# Shaping a minibinder against a bacterial HIT family protein

Target, a bacterial HIT family protein: MSAEFRIHSTLLNDCHRLGRLQHCHVLLHRDAALHWFILLPETDYTDLLDLPNAARSMCINECAVVSSFLKNNLGYPKVNFASIGNVVPQLHLHIIGRTPSDAVWPAPVWGRLATDHRFDQEQLARLCSELTAAIGLRSVADS

Starting binder, 63 residues: DREKILAQKDQAREYHAESMRIAVEGYLASPSKDEEEERALRRLLRQIVEAYVDWMRALDAAL

Computed backbone of the complex, before any changes:
């Protein structure tokens, strides 16, 4: 077993890699119609509920920290939280900013969000700076 | 500015303490406390300390 953690290529294709919190890696889905964060704990487990208690608790806490960022710093009134894993089995957790005015409300975003909006480099840099300041993101230079 | 950075340092200290508590309490709540639970706790504690040191260094550099 390799000691090095690798993020599934499908997630890297769909997302910007922003960096890492204390434990989880942080991705941002490329569709800029809303802020769709994805957190990955470093684990071989594929289901959140199967994690050892300490790891699961820390993972959930980091999801809560990102949820608070979405509400307090980005102004979203609602956050969706999910863990699916049918297509990409590597454990990854969705934390998605939602508003009643978004294009697919009240439906989940899966299979429905398909806009050509993308984050430009200035938007990504500003977002990473805000994440670092508010919640300690250790950003990657080329995300 | 300086005052904002100092407030962020206070937030980092509180976040660090809460993270340590969550990791330890998660372990203590485990019914088995087996080797996998212990390995998970040790890995998390190392990660929490390293992240805290990195965060505090970044804030200090911004002062």
């Amino acid at each position: 077993m390799s000691a090095e953690f690798r993020i599934h290529s499908t997630l890297l294709n769909d997302c910007h890699r922003l960096g890492r919190l204390q434990h989880c890696h942080v991705l941002l889905h490329r569709d800029a119609a809303l802020h769709w964060f994805i957190l990955l704990p470093e684990t071989d487990y594929t289901d959140l509920l199967d994690l050892p208690n300490a790891a699961r608790s820390m993972c959930i806490n980091e999801c809560a920290v990102v949820s608070s960022f979405l509400k307090n710093n980005l102004g979203y009134p609602k956050v969706n939280f999910a863990s699916i894993g049918n297509v990409v089995p590597q454990l990854h957790l969705h934390i998605i900013g939602r508003t009643p005015s978004d294009a697919v409300w009240p439906a989940p975003v899966w299979g429905r969000l398909a806009t050509d909006h993308r984050f430009d480099q200035e938007q990504l840099a500003r977002l990473c700076s805000e994440l670092t300041a508010a919640i300690g993101l250790r950003s990657v230079a080329d995300s | 500015d300086r005052e904002k950075i100092l407030a962020q340092k206070d937030q980092a200290r509180e976040y660090h303490a809460e993270s340590m508590r969550i990791a330890v309490e998660g372990y203590l709540a485990s019914p088995s406390k087996d080797e996998e639970e212990e390995r998970a706790l040790r890995r998390l504690l190392r990660q929490i300390v390293e992240a805290y040191v990195d965060w505090m260094r970044a804030l200090d550099a911004a002062l």

The site runs from target Pro52, Asn53 and the helix bearing Met58, past Arg20, Gln22 and His23, to Gly136 and Arg138. The binder meets it with two helices. All structures here are modelled, and all binding effects are predicted from them rather than measured.

Each step alters the best design so far. Substituted residues always belong to the binder, and the partners they touch to the target.

## Around target Asn53 and the adjoining helix

Step 1. Tyr27 grazes target Ala54, and Ala29 grazes Asn53. Are Tyr27Met and Ala29Gln likely to hurt the interaction?

Result: No, predicted binding stays about the same, and neither is kept. Met27 has no lasting partner and Gln29 still only grazes Asn53, suggesting that both are peripheral.

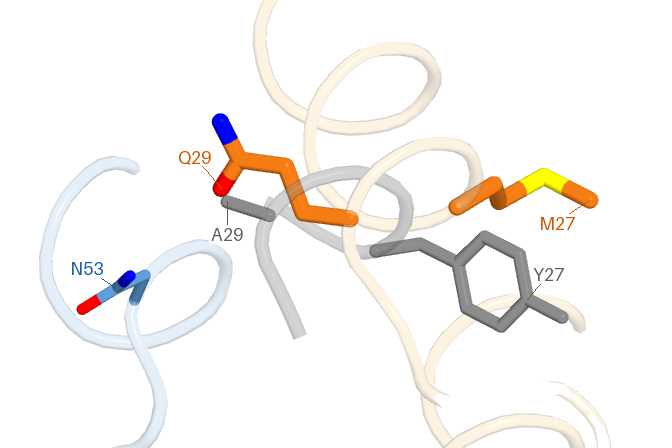
Ala29Gln and Tyr27Met near target Asn53, with the old binder laid onto the new pose, old side chains gray, new ones orange and target residues blue. Only one of the repeated predictions is pictured each time, with dashes for its possible hydrogen bonds; the discussion ignores those that don't recur across predictions.

Step 2. Ser30 and Glu37 rest against target Asn53, while Gly26 and Leu41 brush Ala54. Will the target be bound less tightly after Gly26Ser, Ser30Thr, Glu37Lys and Leu41Pro?

Result: Yes, far less tightly in the prediction, with no reliable binding arrangement. Proline may break the second helix, though its effect is not isolated.

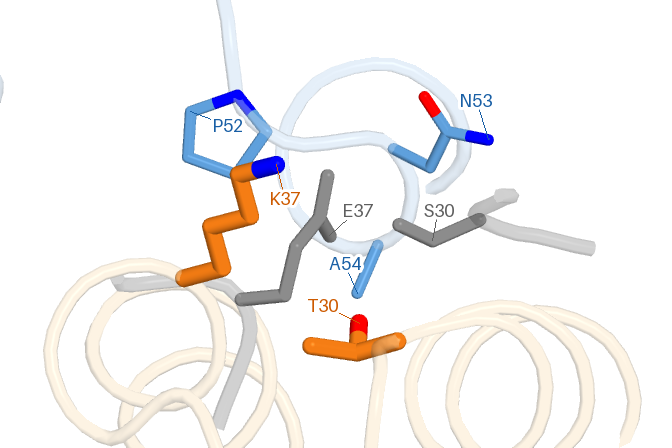
Glu37Lys and Ser30Thr, overlaid on the earlier pose, near target Pro52, Asn53 and Ala54.

Step 3. Ile22 lies against target Ser57 and Asn61, and Glu36 against Pro52; Gly26 and Tyr27 skim Ala54. Is binding up, down or flat with Ile22Met, Gly26Asn, Tyr27Val and Glu36Trp?

Result: Predicted binding is sharply down, and no convincing complex forms. Bulkier residues may hold the binder away from the target helix.

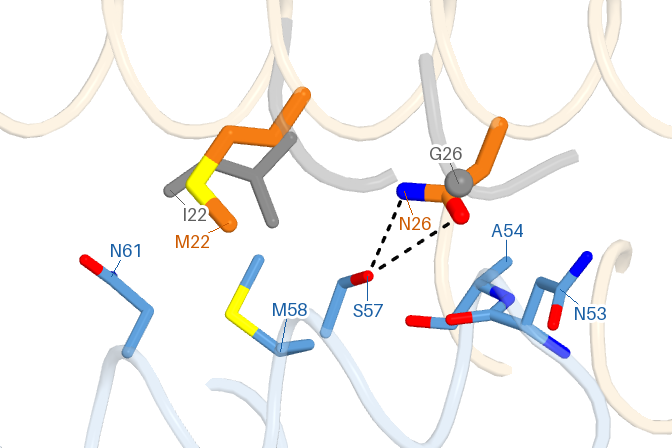
Ile22Met and Gly26Asn near target Asn53, Ser57 and Asn61.

Step 4. Binder Asp54 forms a salt bridge with target Arg138, while Ile22, Tyr27 and Leu41 face the target helix. How does a variant with Ile22Arg, Tyr27Phe, Leu41Pro and Asp54Asn compare with the best design so far?

Result: It is predicted to bind far more weakly and cannot be placed reliably. A helical proline, a charge at a packing position and the removed acid are all plausible causes.

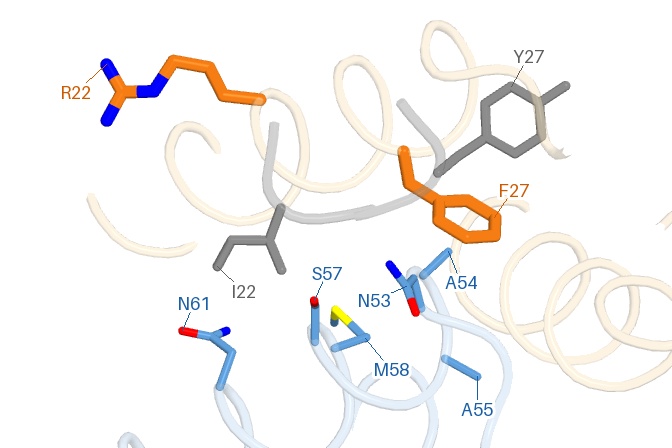
Ile22Arg and Tyr27Phe, overlaid on the earlier pose, near target Ala54, Ser57 and Asn61.

## Across target Gln22, Met58 and their flanks

Step 5. Gln47 hydrogen-bonds to target His23, Ile48 meets Gln22 and Met58, and Trp55 covers Ile135 and Gly136. Are Gln47Lys, Ile48His and Trp55Thr likely to hurt?

Result: Yes, the predicted harm is severe, leaving the binder's placement uncertain. Replacing two hydrophobic side chains with more polar ones probably weakens packing.

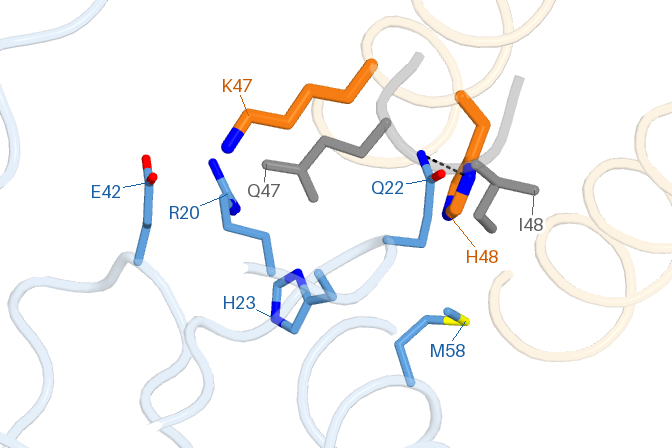
Ile48His and Gln47Lys near target Gln22, His23 and Met58.

Step 6. Gln11 and Tyr27 only brush target Ala134 and Ala54, respectively. Will Gln11Met and Tyr27Arg loosen binding?

Result: Yes, modelled binding is much looser, with no dependable pose. Such faint original contacts do not explain the loss.

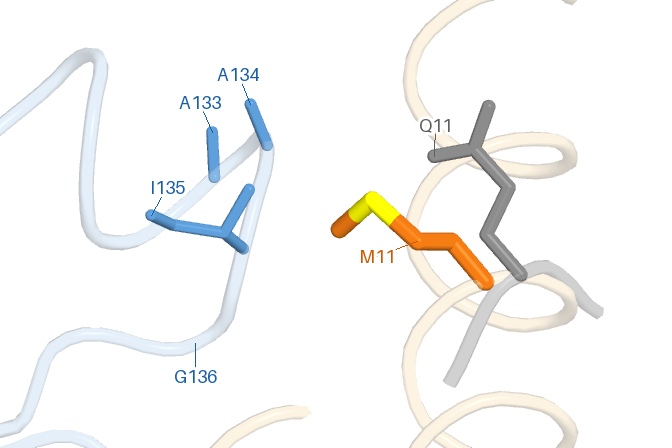
Gln11Met, overlaid on the earlier pose, near target Ala133 through Gly136.

Step 7. Ser19 hydrogen-bonds to target Gln22 and touches Met58; Gly26 skims Asn53, Ala54 and Ser57. Do Ser19Met and Gly26Asn leave binding up, down or flat?

Result: Far down, by prediction, and no credible complex emerges. Both substitutions enlarge small residues, perhaps where there is little room.

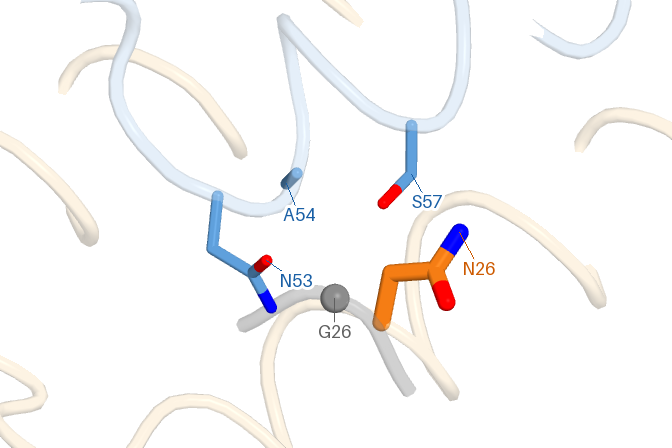
Gly26Asn near target Asn53, Ala54 and Ser57.

Step 8. Leu44 touches target His23, Ala54, Ala55 and Met58, and Ala51 touches Gln22. How does binding compare after Leu44Val and Ala51Asp?

Result: It is predicted to be tighter, and both substitutions carry forward. Val44 rests on Ala55, while Asp51 keeps the Gln22 contact and adds a salt bridge to Arg138. The backbone of binder Gly26 now hydrogen-bonds to target Asn53, and binder Ile22 reaches Met58. The smaller valine may let the helices settle closer, or the new charge pair may supply the gain.

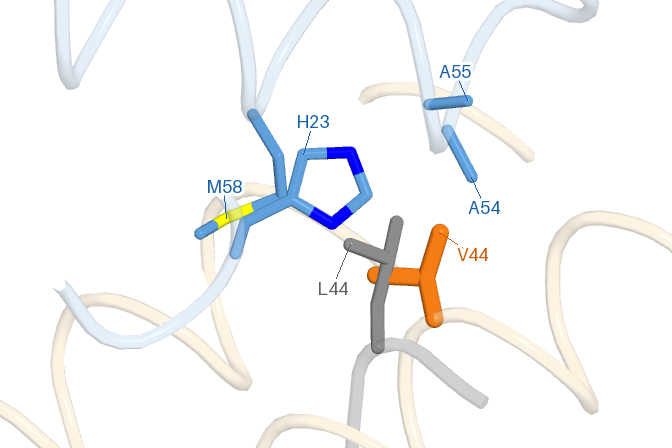
Leu44Val near target His23, Ala54, Ala55 and Met58.

## The target's Arg138 loop and neighbouring contacts

Step 9. Leu41 meets target Ala54, Gln47 hydrogen-bonds to His23, and Trp55 lies against Gly136 and Arg138. Are Leu41Tyr, Gln47Asn and Trp55Glu likely to do harm?

Result: Yes, predicted binding suffers greatly. Tyr41 and Asn47 keep their partners, but Glu55 finds no stable one, and binder Tyr15 loses target Ala134 and Ile135. Removing the large aromatic ring is the likeliest cause.

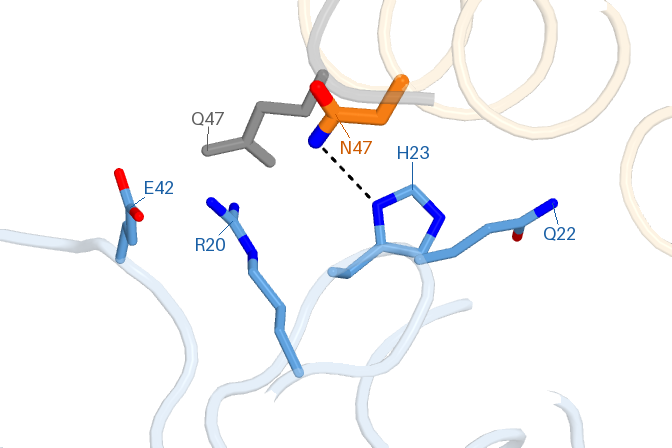
Gln47Asn near target Arg20, Gln22, His23 and Glu42.

Step 10. Ile22 sits on the target helix, Arg43 hydrogen-bonds to the Glu42 backbone, and Asp51 pairs with Arg138. Will the target be held less tightly after Ile22Leu, Arg43Trp and Asp51Thr?

Result: Yes, much less tightly in the model, without a trustworthy pose. Lost polar interactions and a changed shape at position 22 could each contribute.

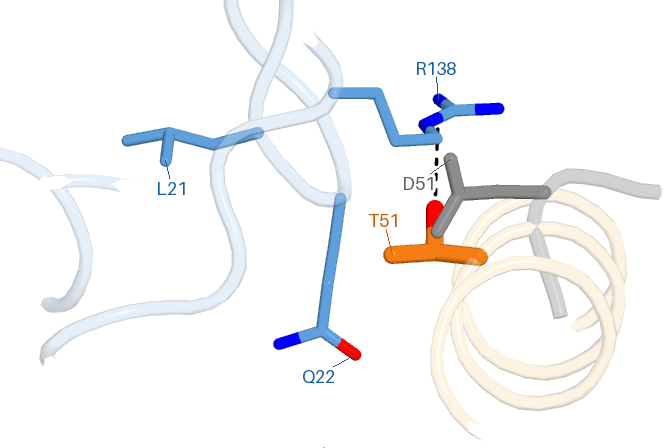
Asp51Thr near target Leu21, Gln22 and Arg138.

Step 11. Tyr15 spans target Gln22 and Ala134 through Gly136, Ile22 meets the target helix, Gly26 bonds to Asn53, and Tyr27 grazes it. Up, down or flat for Tyr15Gln, Ile22Phe, Gly26Asn and Tyr27Asp?

Result: Computed binding is steeply down, with no clear docking position. Reshaping so much of the first helix probably spoils its fit.

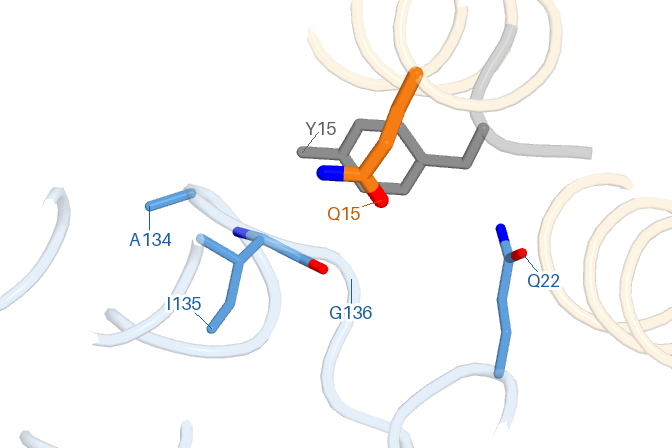
Tyr15Gln near target Gln22, Ala134, Ile135 and Gly136.

Step 12. Val24 and Asp54 lack stable partners, Ala29 brushes target Asn53, and Asp51 contacts Gln22 and Arg138. How does a variant with Val24Ile, Ala29Ser, Asp51Ala and Asp54Glu compare?

Result: It is expected to bind more tightly and becomes the best design so far. Ala51 still touches Gln22, while Glu54 takes over the Arg138 salt bridge and also lies against that residue. Ile24 and Ser29 add no contacts, so glutamate's longer reach may be what helps.

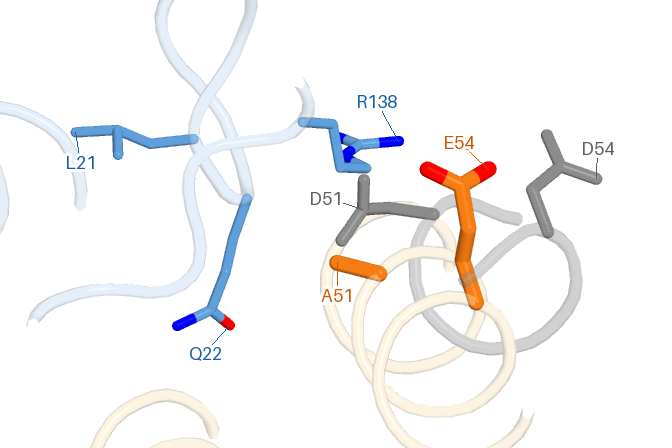
Asp51Ala and Asp54Glu near target Leu21, Gln22 and Arg138.

Step 13. Pro31 skims target Asn53, Leu41 meets Ala54, and Trp55 covers Ile135 and Gly136. Are Pro31Ser, Leu41Tyr and Trp55Asn likely to hurt?

Result: Yes, the predicted loss is large. Tyr41 still meets Ala54, but Ser31 and Asn55 have no lasting contacts. This again points to the tryptophan, although Leu41Tyr is also shared with step 9.

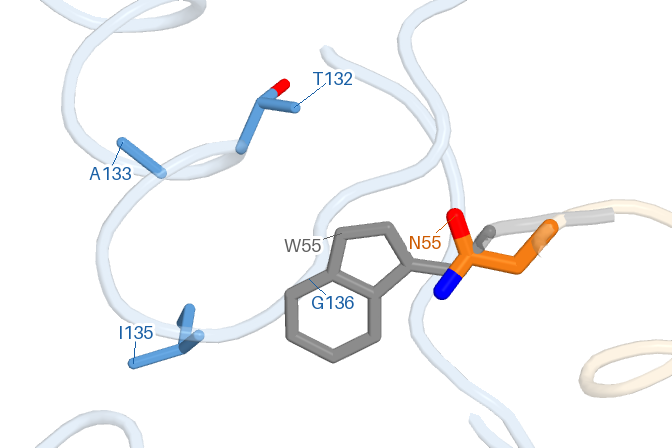
Trp55Asn near target Thr132, Ile135 and Gly136.

## Target Gln22, His23 and the Glu42 to Tyr45 loop

Step 14. Gln8 grazes target Ala133, while Gln47 rests against His23 and hydrogen-bonds to it. Will Gln8Leu and Gln47Leu weaken binding?

Result: Yes, it is predicted to be far weaker. Leu8 still grazes Ala133, but Leu47 only brushes Arg20, Gln22 and His23. This polar patch probably needs a hydrogen-bonding side chain, which leucine lacks.

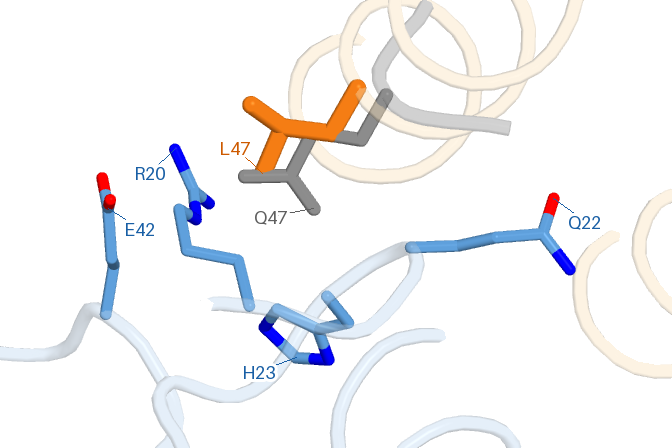
Gln47Leu near target Arg20, Gln22, His23 and Glu42.

Step 15. Tyr15 hydrogen-bonds to target Gln22, and Glu36 to Tyr45; Ser29 skims Asn53, and Arg43 skims Glu42. Is binding up, down or flat with Tyr15Lys, Ser29Ala, Glu36Asp and Arg43His?

Result: Down, in the prediction. Lys15 shifts to Ile135, and the shorter Asp36 scarcely reaches Tyr45, while Ala29 and His43 remain marginal. The lost hydrogen bonds may explain this, together with reduced packing by binder Ile48 and Trp55.

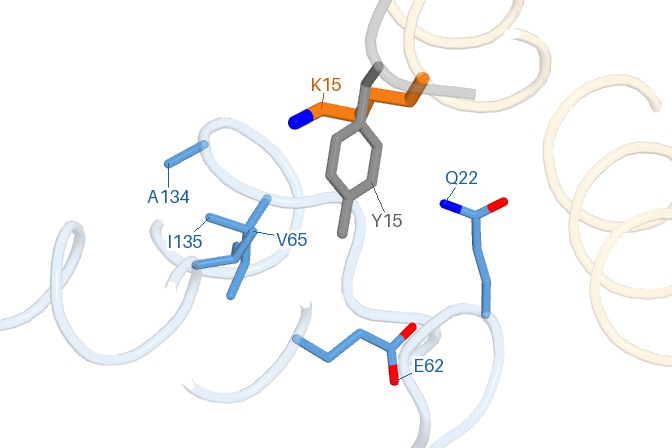
Tyr15Lys near target Gln22, Val65 and Ile135.

Step 16. Arg43 brushes target Glu42, Gln47 bonds to His23, and Glu54 pairs with Arg138. How does binding compare after Arg43Gln, Gln47Glu and Glu54Phe?

Result: It is predicted to be tighter, and all three are kept. Gln43 hydrogen-bonds to the Glu42 backbone. Glu47 retains the His23 bond and gains a salt bridge to Arg20, which may outweigh repulsion from nearby Glu42. Phe54 lies against Arg138, so a salt bridge there appears dispensable. Binder Trp55 trades Ile135 for Thr132, Arg138 and a hydrogen bond to the Gly136 backbone. No single substitution can be credited.

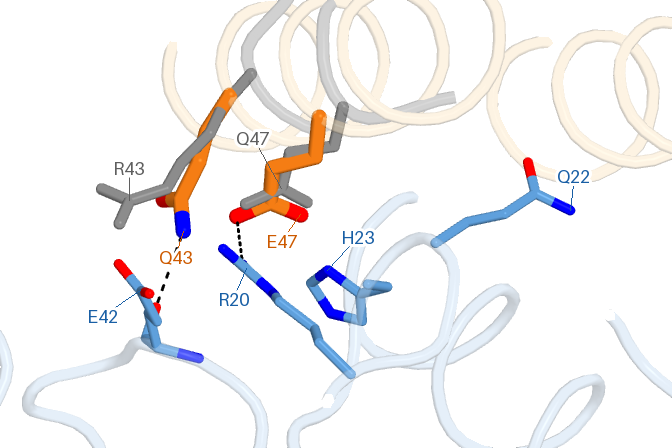
Gln47Glu and Arg43Gln near target Arg20, His23 and Glu42.

Step 17. Tyr15 touches target Gln22, Ile22 meets Ser57 and Asn61, Gly26 bonds to Asn53, and Glu36 bonds to Tyr45. Are Tyr15Lys, Ile22Val, Gly26Ser and Glu36Asn likely to hurt?

Result: Yes, predicted binding falls steeply, and the pose is uncertain. Crowding at position 26 would fit every Gly26 replacement tried, but the other substitutions also alter contact residues.

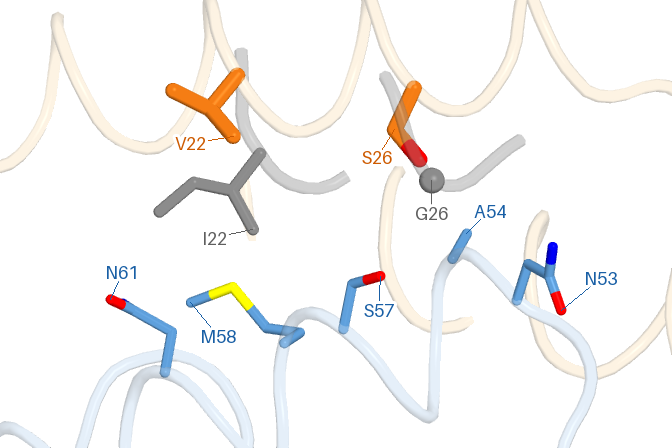
Ile22Val and Gly26Ser, overlaid on the earlier pose, near target Asn53, Ser57 and Asn61.

## The whole interface

The best design overall comes from step 16 and is predicted to bind far better than the start, with a confidently modelled interface. It carries Val24Ile, Ala29Ser, Arg43Gln, Leu44Val, Gln47Glu and Asp54Phe.

Final binder: DREKILAQKDQAREYHAESMRIAIEGYLSSPSKDEEEERALRQVLREIVEAYVFWMRALDAAL

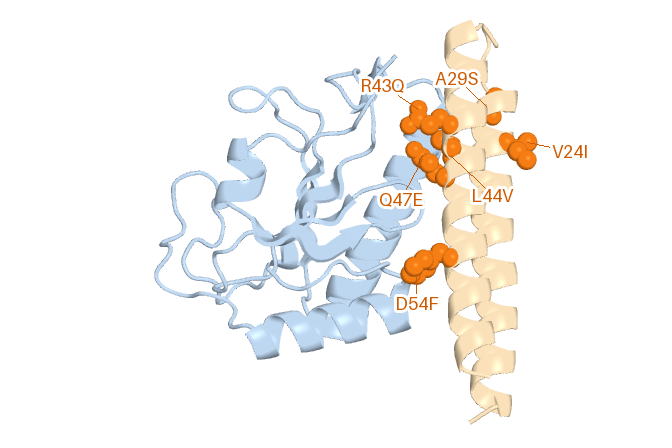
The final complex, with the target pale blue, the binder pale orange and side chains that differ from the start as orange spheres.

On the binder's second helix, the predictions favor hydrophobic Val44 and Ile48 against target Met58, and a hydrogen-bonding residue at 47 facing His23, with glutamate also reaching Arg20. They favor a large aromatic, Trp55, by target Gly136, and a partner for Arg138, either an acid at 51 or 54 or phenylalanine at 54.

Elsewhere they favor keeping binder Tyr15 and small, polar Ser19 by target Gln22, branched Ile22 against Ser57 and Asn61, tiny Gly26 beside Asn53, and Glu36 long enough to reach Tyr45. They disfavor a side chain at 26, proline within the second helix, leucine at 47 and smaller polar replacements for Trp55. Because substitutions always come in groups here, each of these preferences remains an inference.